# Side-chain changes in a minibinder against a Thermofilum OB domain-containing protein

The starting design was a helical minibinder of 72 residues, modelled against an OB domain-containing protein from Thermofilum.

Target sequence: MQENSDTREIYLDCFLKIYPWEIKTNNVKRGTNIFVKIQLGNIILYSRKVSLAGRVKEIYKGEKFTDILLEAKEDVVPLRLWPEKQHLLDVKNIEENSFLKAFGTLREDRDGNIYVSVLALSRIPENHIESFYTSVGEDRKFFERFLKNNNTGVS

Starting binder sequence: NEYSEEEDVEIIKESLKAPGQFDFREEYEAENGIDEDDEDELAREVLEFLRKIFNMKDVKIEVVKEVIRELR

Binder helices 1 and 3 lay against a largely hydrophobic surface formed by target L12, C14, F142, F146 and L147. Helix 2 set F24 against target F15, F103 and A120, while D23 and E27 paired with target K101 and K92. All structures and outcomes described here came from computation, and none was measured in the laboratory. Each step mutated the baseline, the best design up to that point.

## 1. Positions 14, 18 and 23

Changing E to R at position 14, A to S at 18 and D to Q at 23 appeared highly detrimental to predicted binding. No reliable complex emerged. E14 and A18 had touched target F142, and neutral glutamine could not reproduce the salt bridge to target K101.

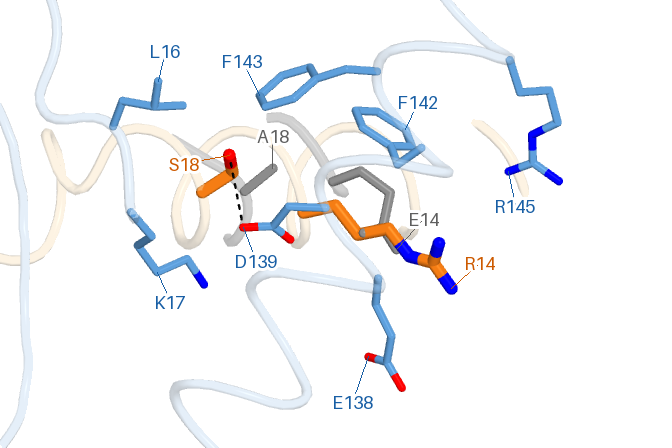
A18S and E14R near target D139 and F142, with old side chains gray, new ones orange and target residues blue. In every panel, a dashed line is a polar contact in that particular model; a bond that most other predictions lack is treated as absent in the text.

## 2. Positions 10, 19, 31 and 33

Carrying E to K at position 10, P to F at 19, E to D at 31 and G to D at 33, the binder was predicted to bind worse than the baseline. Charge reversal at 10 removed a salt bridge to target R145, and contacts with target F146 thinned. D31 paired with target K92 but gave up the hydrogen bond to target L121. These losses probably outweighed the wider packing of F19.

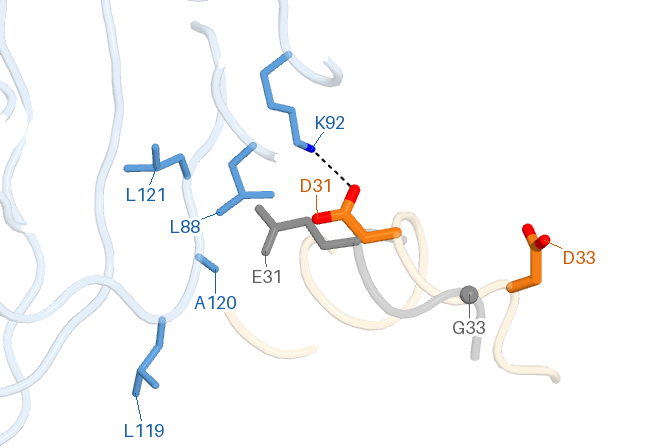
E31D and G33D, with target L88, K92 and L121.

## 3. Positions 24, 28, 31 and 53

The variant with F to K at position 24, Y to W at 28, E to D at 31 and I to E at 53 was severely impaired in predicted binding. Its placement was uncertain. F24 and I53 had both rested on nonpolar target residues, where burying a charge would likely be costly.

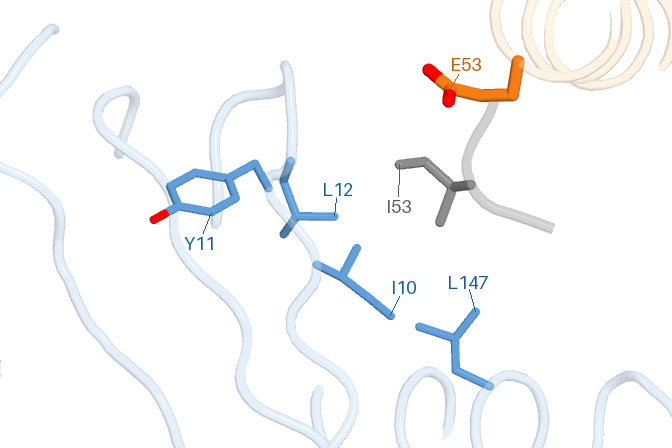
I53E laid onto the baseline pose, near target L12 and L147.

## 4. Positions 17, 18 and 27

With K to L at position 17, A to D at 18 and E to S at 27, the design was a much weaker predicted binder than the baseline. It found no dependable pose. Aspartate at 18 would have faced the like charge of target D139, and serine could not replace the salt bridge to target K92.

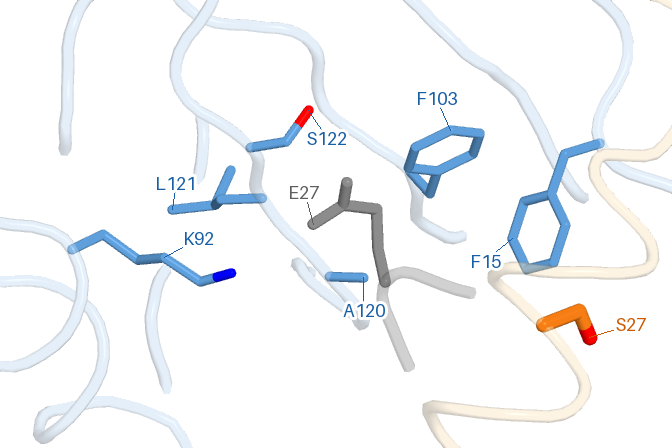
E27S laid onto the baseline pose, near target K92 and S122.

## 5. Positions 19, 23 and 28

The computed outcome for P to M at position 19, D to E at 23 and Y to M at 28 was a gain. M19 kept the backbone hydrogen bond to target F15, and E23 kept the salt bridge to target K101. M28 grazed target L119 and A120, while binder F49 gained packing against target L12 and F143. No single mutation could be credited, and all three entered the baseline.

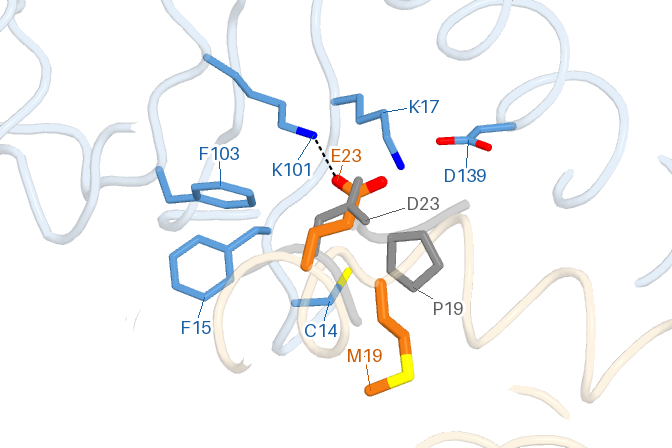
D23E and P19M, with target C14, F15 and K101.

## 6. Positions 15, 19, 20 and 31

Changing S to D at position 15, M to L at 19, G to P at 20 and E to K at 31 appeared very harmful to modelled binding. The complex could not be placed reliably. Proline may have distorted the loop beside the backbone bond to target F15, and lysine at 31 may have repelled target K92.

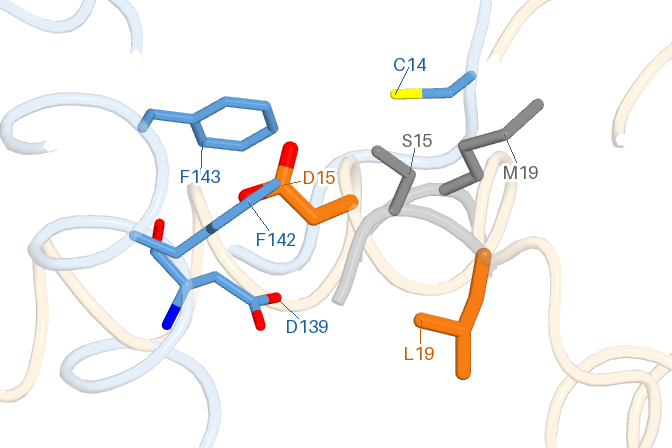
M19L and S15D laid onto the baseline pose, near target C14 and F142.

## 7. Positions 14, 26 and 39

Carrying E to L at position 14, E to L at 26 and E to I at 39, the binder was expected to bind far worse. No trustworthy pose resulted. Only E14 had held a steady contact, with target F142, so the contacts left this loss unexplained.

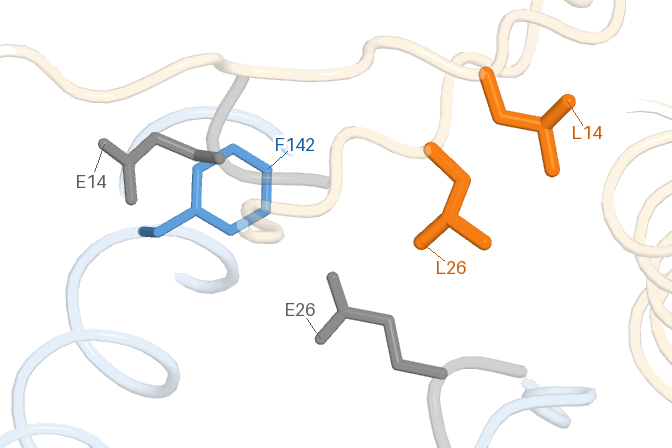
E26L and E14L laid onto the baseline pose, with target F142.

## 8. Positions 3, 14, 35 and 53

Predicted binding improved with Y to F at position 3, E to L at 14, D to S at 35 and I to V at 53. F3 stayed on target F146, though without tyrosine's hydrogen bond. L14 offered target F142 a nonpolar partner, so that mutation alone was unlikely to explain step 7. V53 left target L12, kept target I10 and L147, and made a backbone hydrogen bond to target R8. All four were carried forward, including the noncontacting S35.

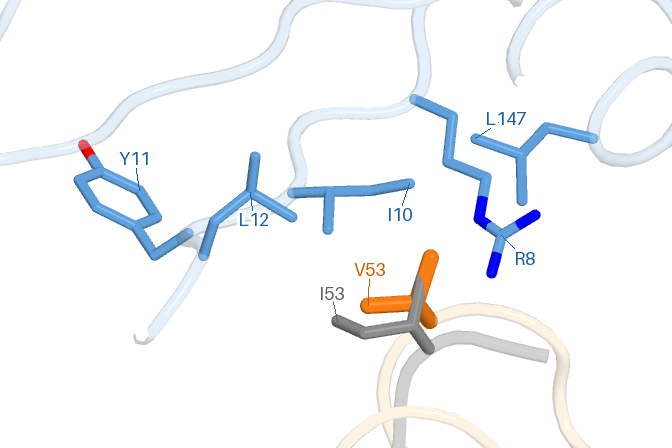
I53V among target R8, I10, L12 and L147.

## 9. Positions 14, 20 and 24

Set against the baseline, the variant with L to F at position 14, G to W at 20 and F to L at 24 was a far weaker predicted binder. F14 reached target D139 and F143, but binder A18 lost contacts there, suggesting crowding. The smaller L24 no longer touched target F15 or L119, and W20 made no steady contact.

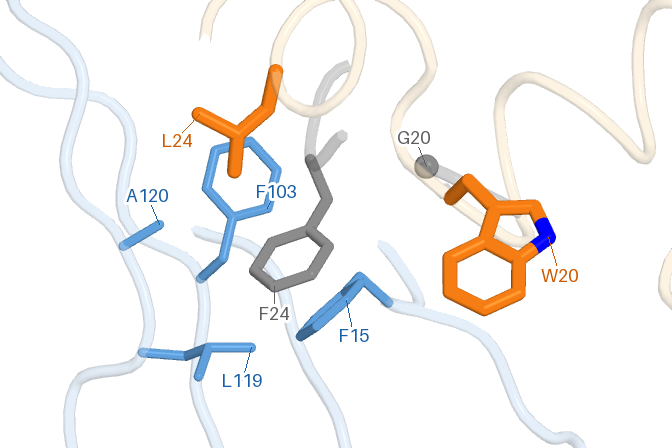
F24L and G20W, with target F15, F103, L119 and A120.

## 10. Positions 22, 29 and 61

For F to L at position 22, E to N at 29 and I to K at 61, the modelled outcome was a gain. None touched the target steadily before or after, so any benefit presumably arose within the binder. All three joined the baseline.

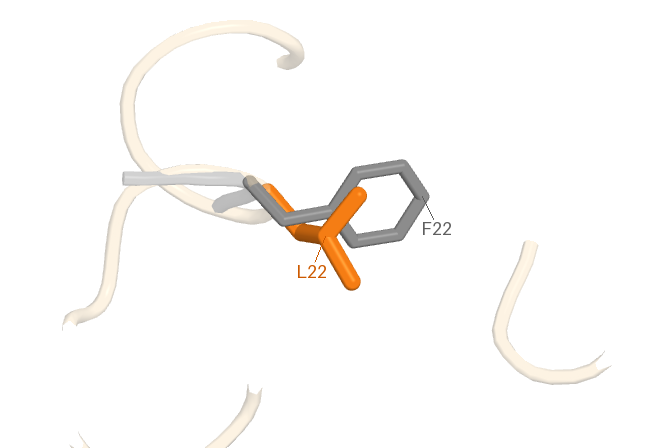
F22L, with no target residue close enough to be drawn.

## 11. Positions 18, 21 and 31

Changing A to E at position 18, Q to Y at 21 and E to P at 31 appeared strongly detrimental to computed binding. E18 paired with target K17 but sat near the acidic target D139, and the backbone bond between binder K17 and target K17 disappeared. Y21 moved from target F15 to C14. P31, poorly suited to a helix, lost the hydrogen bond that E31 had by then formed with target H87.

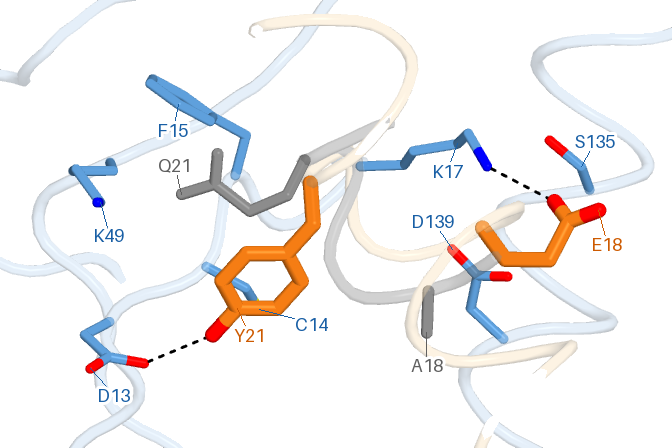
A18E and Q21Y, with target C14, F15, K17 and D139.

## 12. Positions 24, 31 and 54

Carrying F to Y at position 24, E to D at 31 and F to M at 54, the binder was predicted to bind worse. Y24 preserved the ring's packing, but the shorter D31 lost target H87 and L88, and M54 lost target F143 and L147. Binder E10 also parted from target R145. These losses seemed likelier causes than the added hydroxyl.

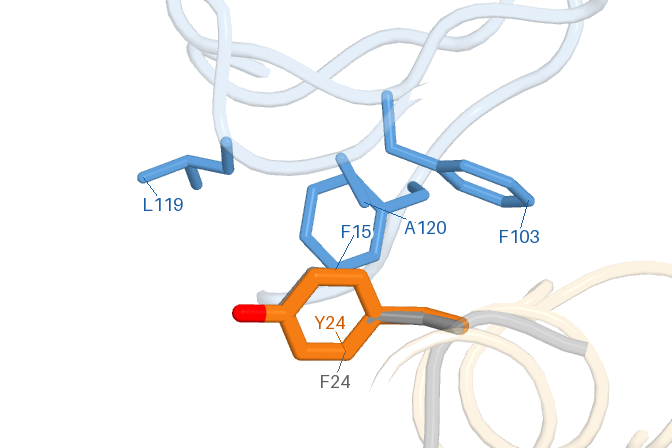
F24Y against target F15, F103, L119 and A120.

## 13. Positions 18, 27 and 53

Modelled binding was greatly impaired by A to L at position 18, E to L at 27 and V to M at 53. L18 left target D139 and F142, and helix 1 lost further contacts, as though pushed aside. L27 gave up the salt bridge to target K92. M53 exchanged target L147 for L45 and F143.

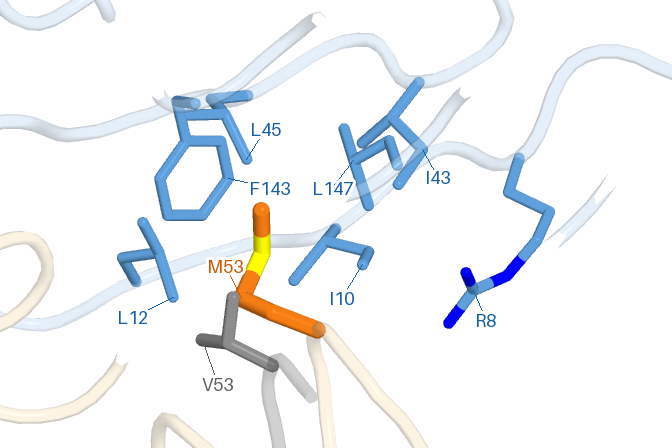
V53M among target I10, L45, F143 and L147.

## 14. Positions 15, 18 and 24

The variant with S to D at position 15, A to D at 18 and F to N at 24 was a much weaker predicted binder than the baseline. No convincing pose was found. Acid again faced target D139, and small, polar asparagine probably could not cover the patch around target F15 and F103.

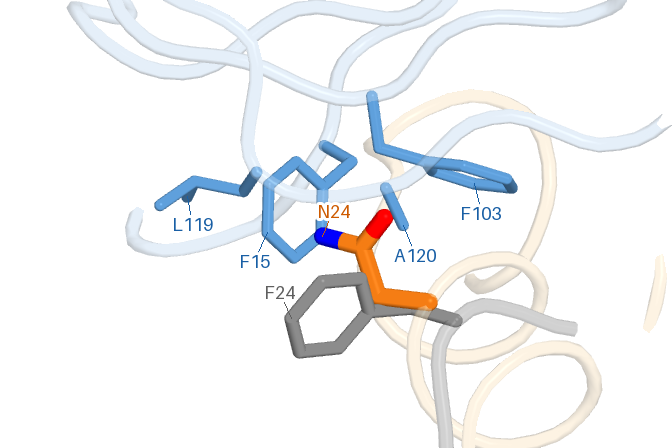
F24N laid onto the baseline pose, near target F15 and F103.

## 15. Positions 14, 19 and 53

The computed outcome for L to M at position 14, M to A at 19 and V to I at 53 was a large loss. All three kept their contacts, I53 regained target L12, and only the packing of binder Q21 against target F15 vanished. The contacts did not account for so large a decline.

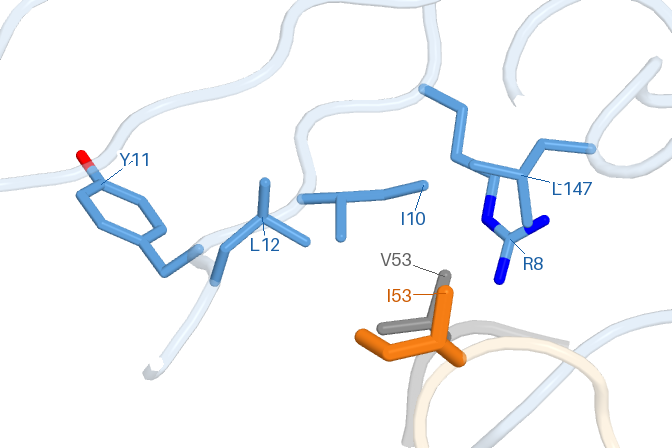
V53I among target R8, I10, L12 and L147.

## 16. Positions 18, 23 and 52

Changing A to V at position 18, E to F at 23 and K to I at 52 appeared highly unfavorable for predicted binding. The pose became unreliable. Branched valine may have crowded target F142 and F143, while the other new side chains could not supply the salt bridge to target K101 or the hydrogen bond to the backbone of target Y11.

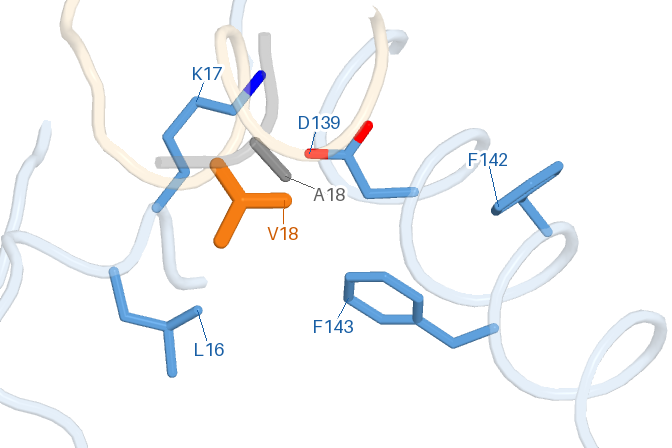
A18V laid onto the baseline pose, near target D139, F142 and F143.

## The final design and the target's preferences

The best design combined the mutations of steps 5, 8 and 10. It had a confidently modelled interface and was predicted to bind far better than the start.

Final binder sequence: NEFSEEEDVEIIKLSLKAMGQLEFREEMNAENGISEDDEDELAREVLEFLRKVFNMKDVKKEVVKEVIRELR

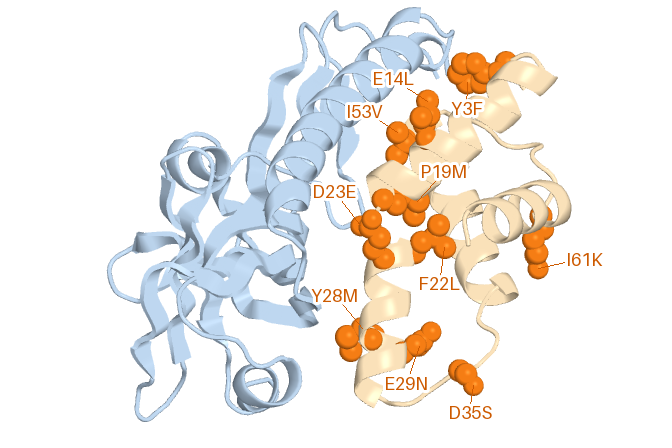
The final complex, with the target pale blue, the binder pale orange and side chains differing from the start as orange spheres.

The predictions favored nonpolar binder residues at 3, 11, 14, 49, 53 and 54 over the surface spanning target I10, L12, F142, F143, F146 and L147. They also favored an aromatic ring at 24, against target F15 and F103, and alanine at 18, where every replacement accompanied a large loss. Around this core, glutamates at binder positions 10, 23, 27 and 31 met target R145, K101, K92 and H87, while residues 17 and 19 bonded through their backbones and K52 reached the backbone of target Y11.

Because mutations always came in groups, these preferences remained inferences. The predictions argued against bulk or acid at 18, charge on the hydrophobic patches, proline at 20 or 31, and removal of the acids facing the target's basic residues.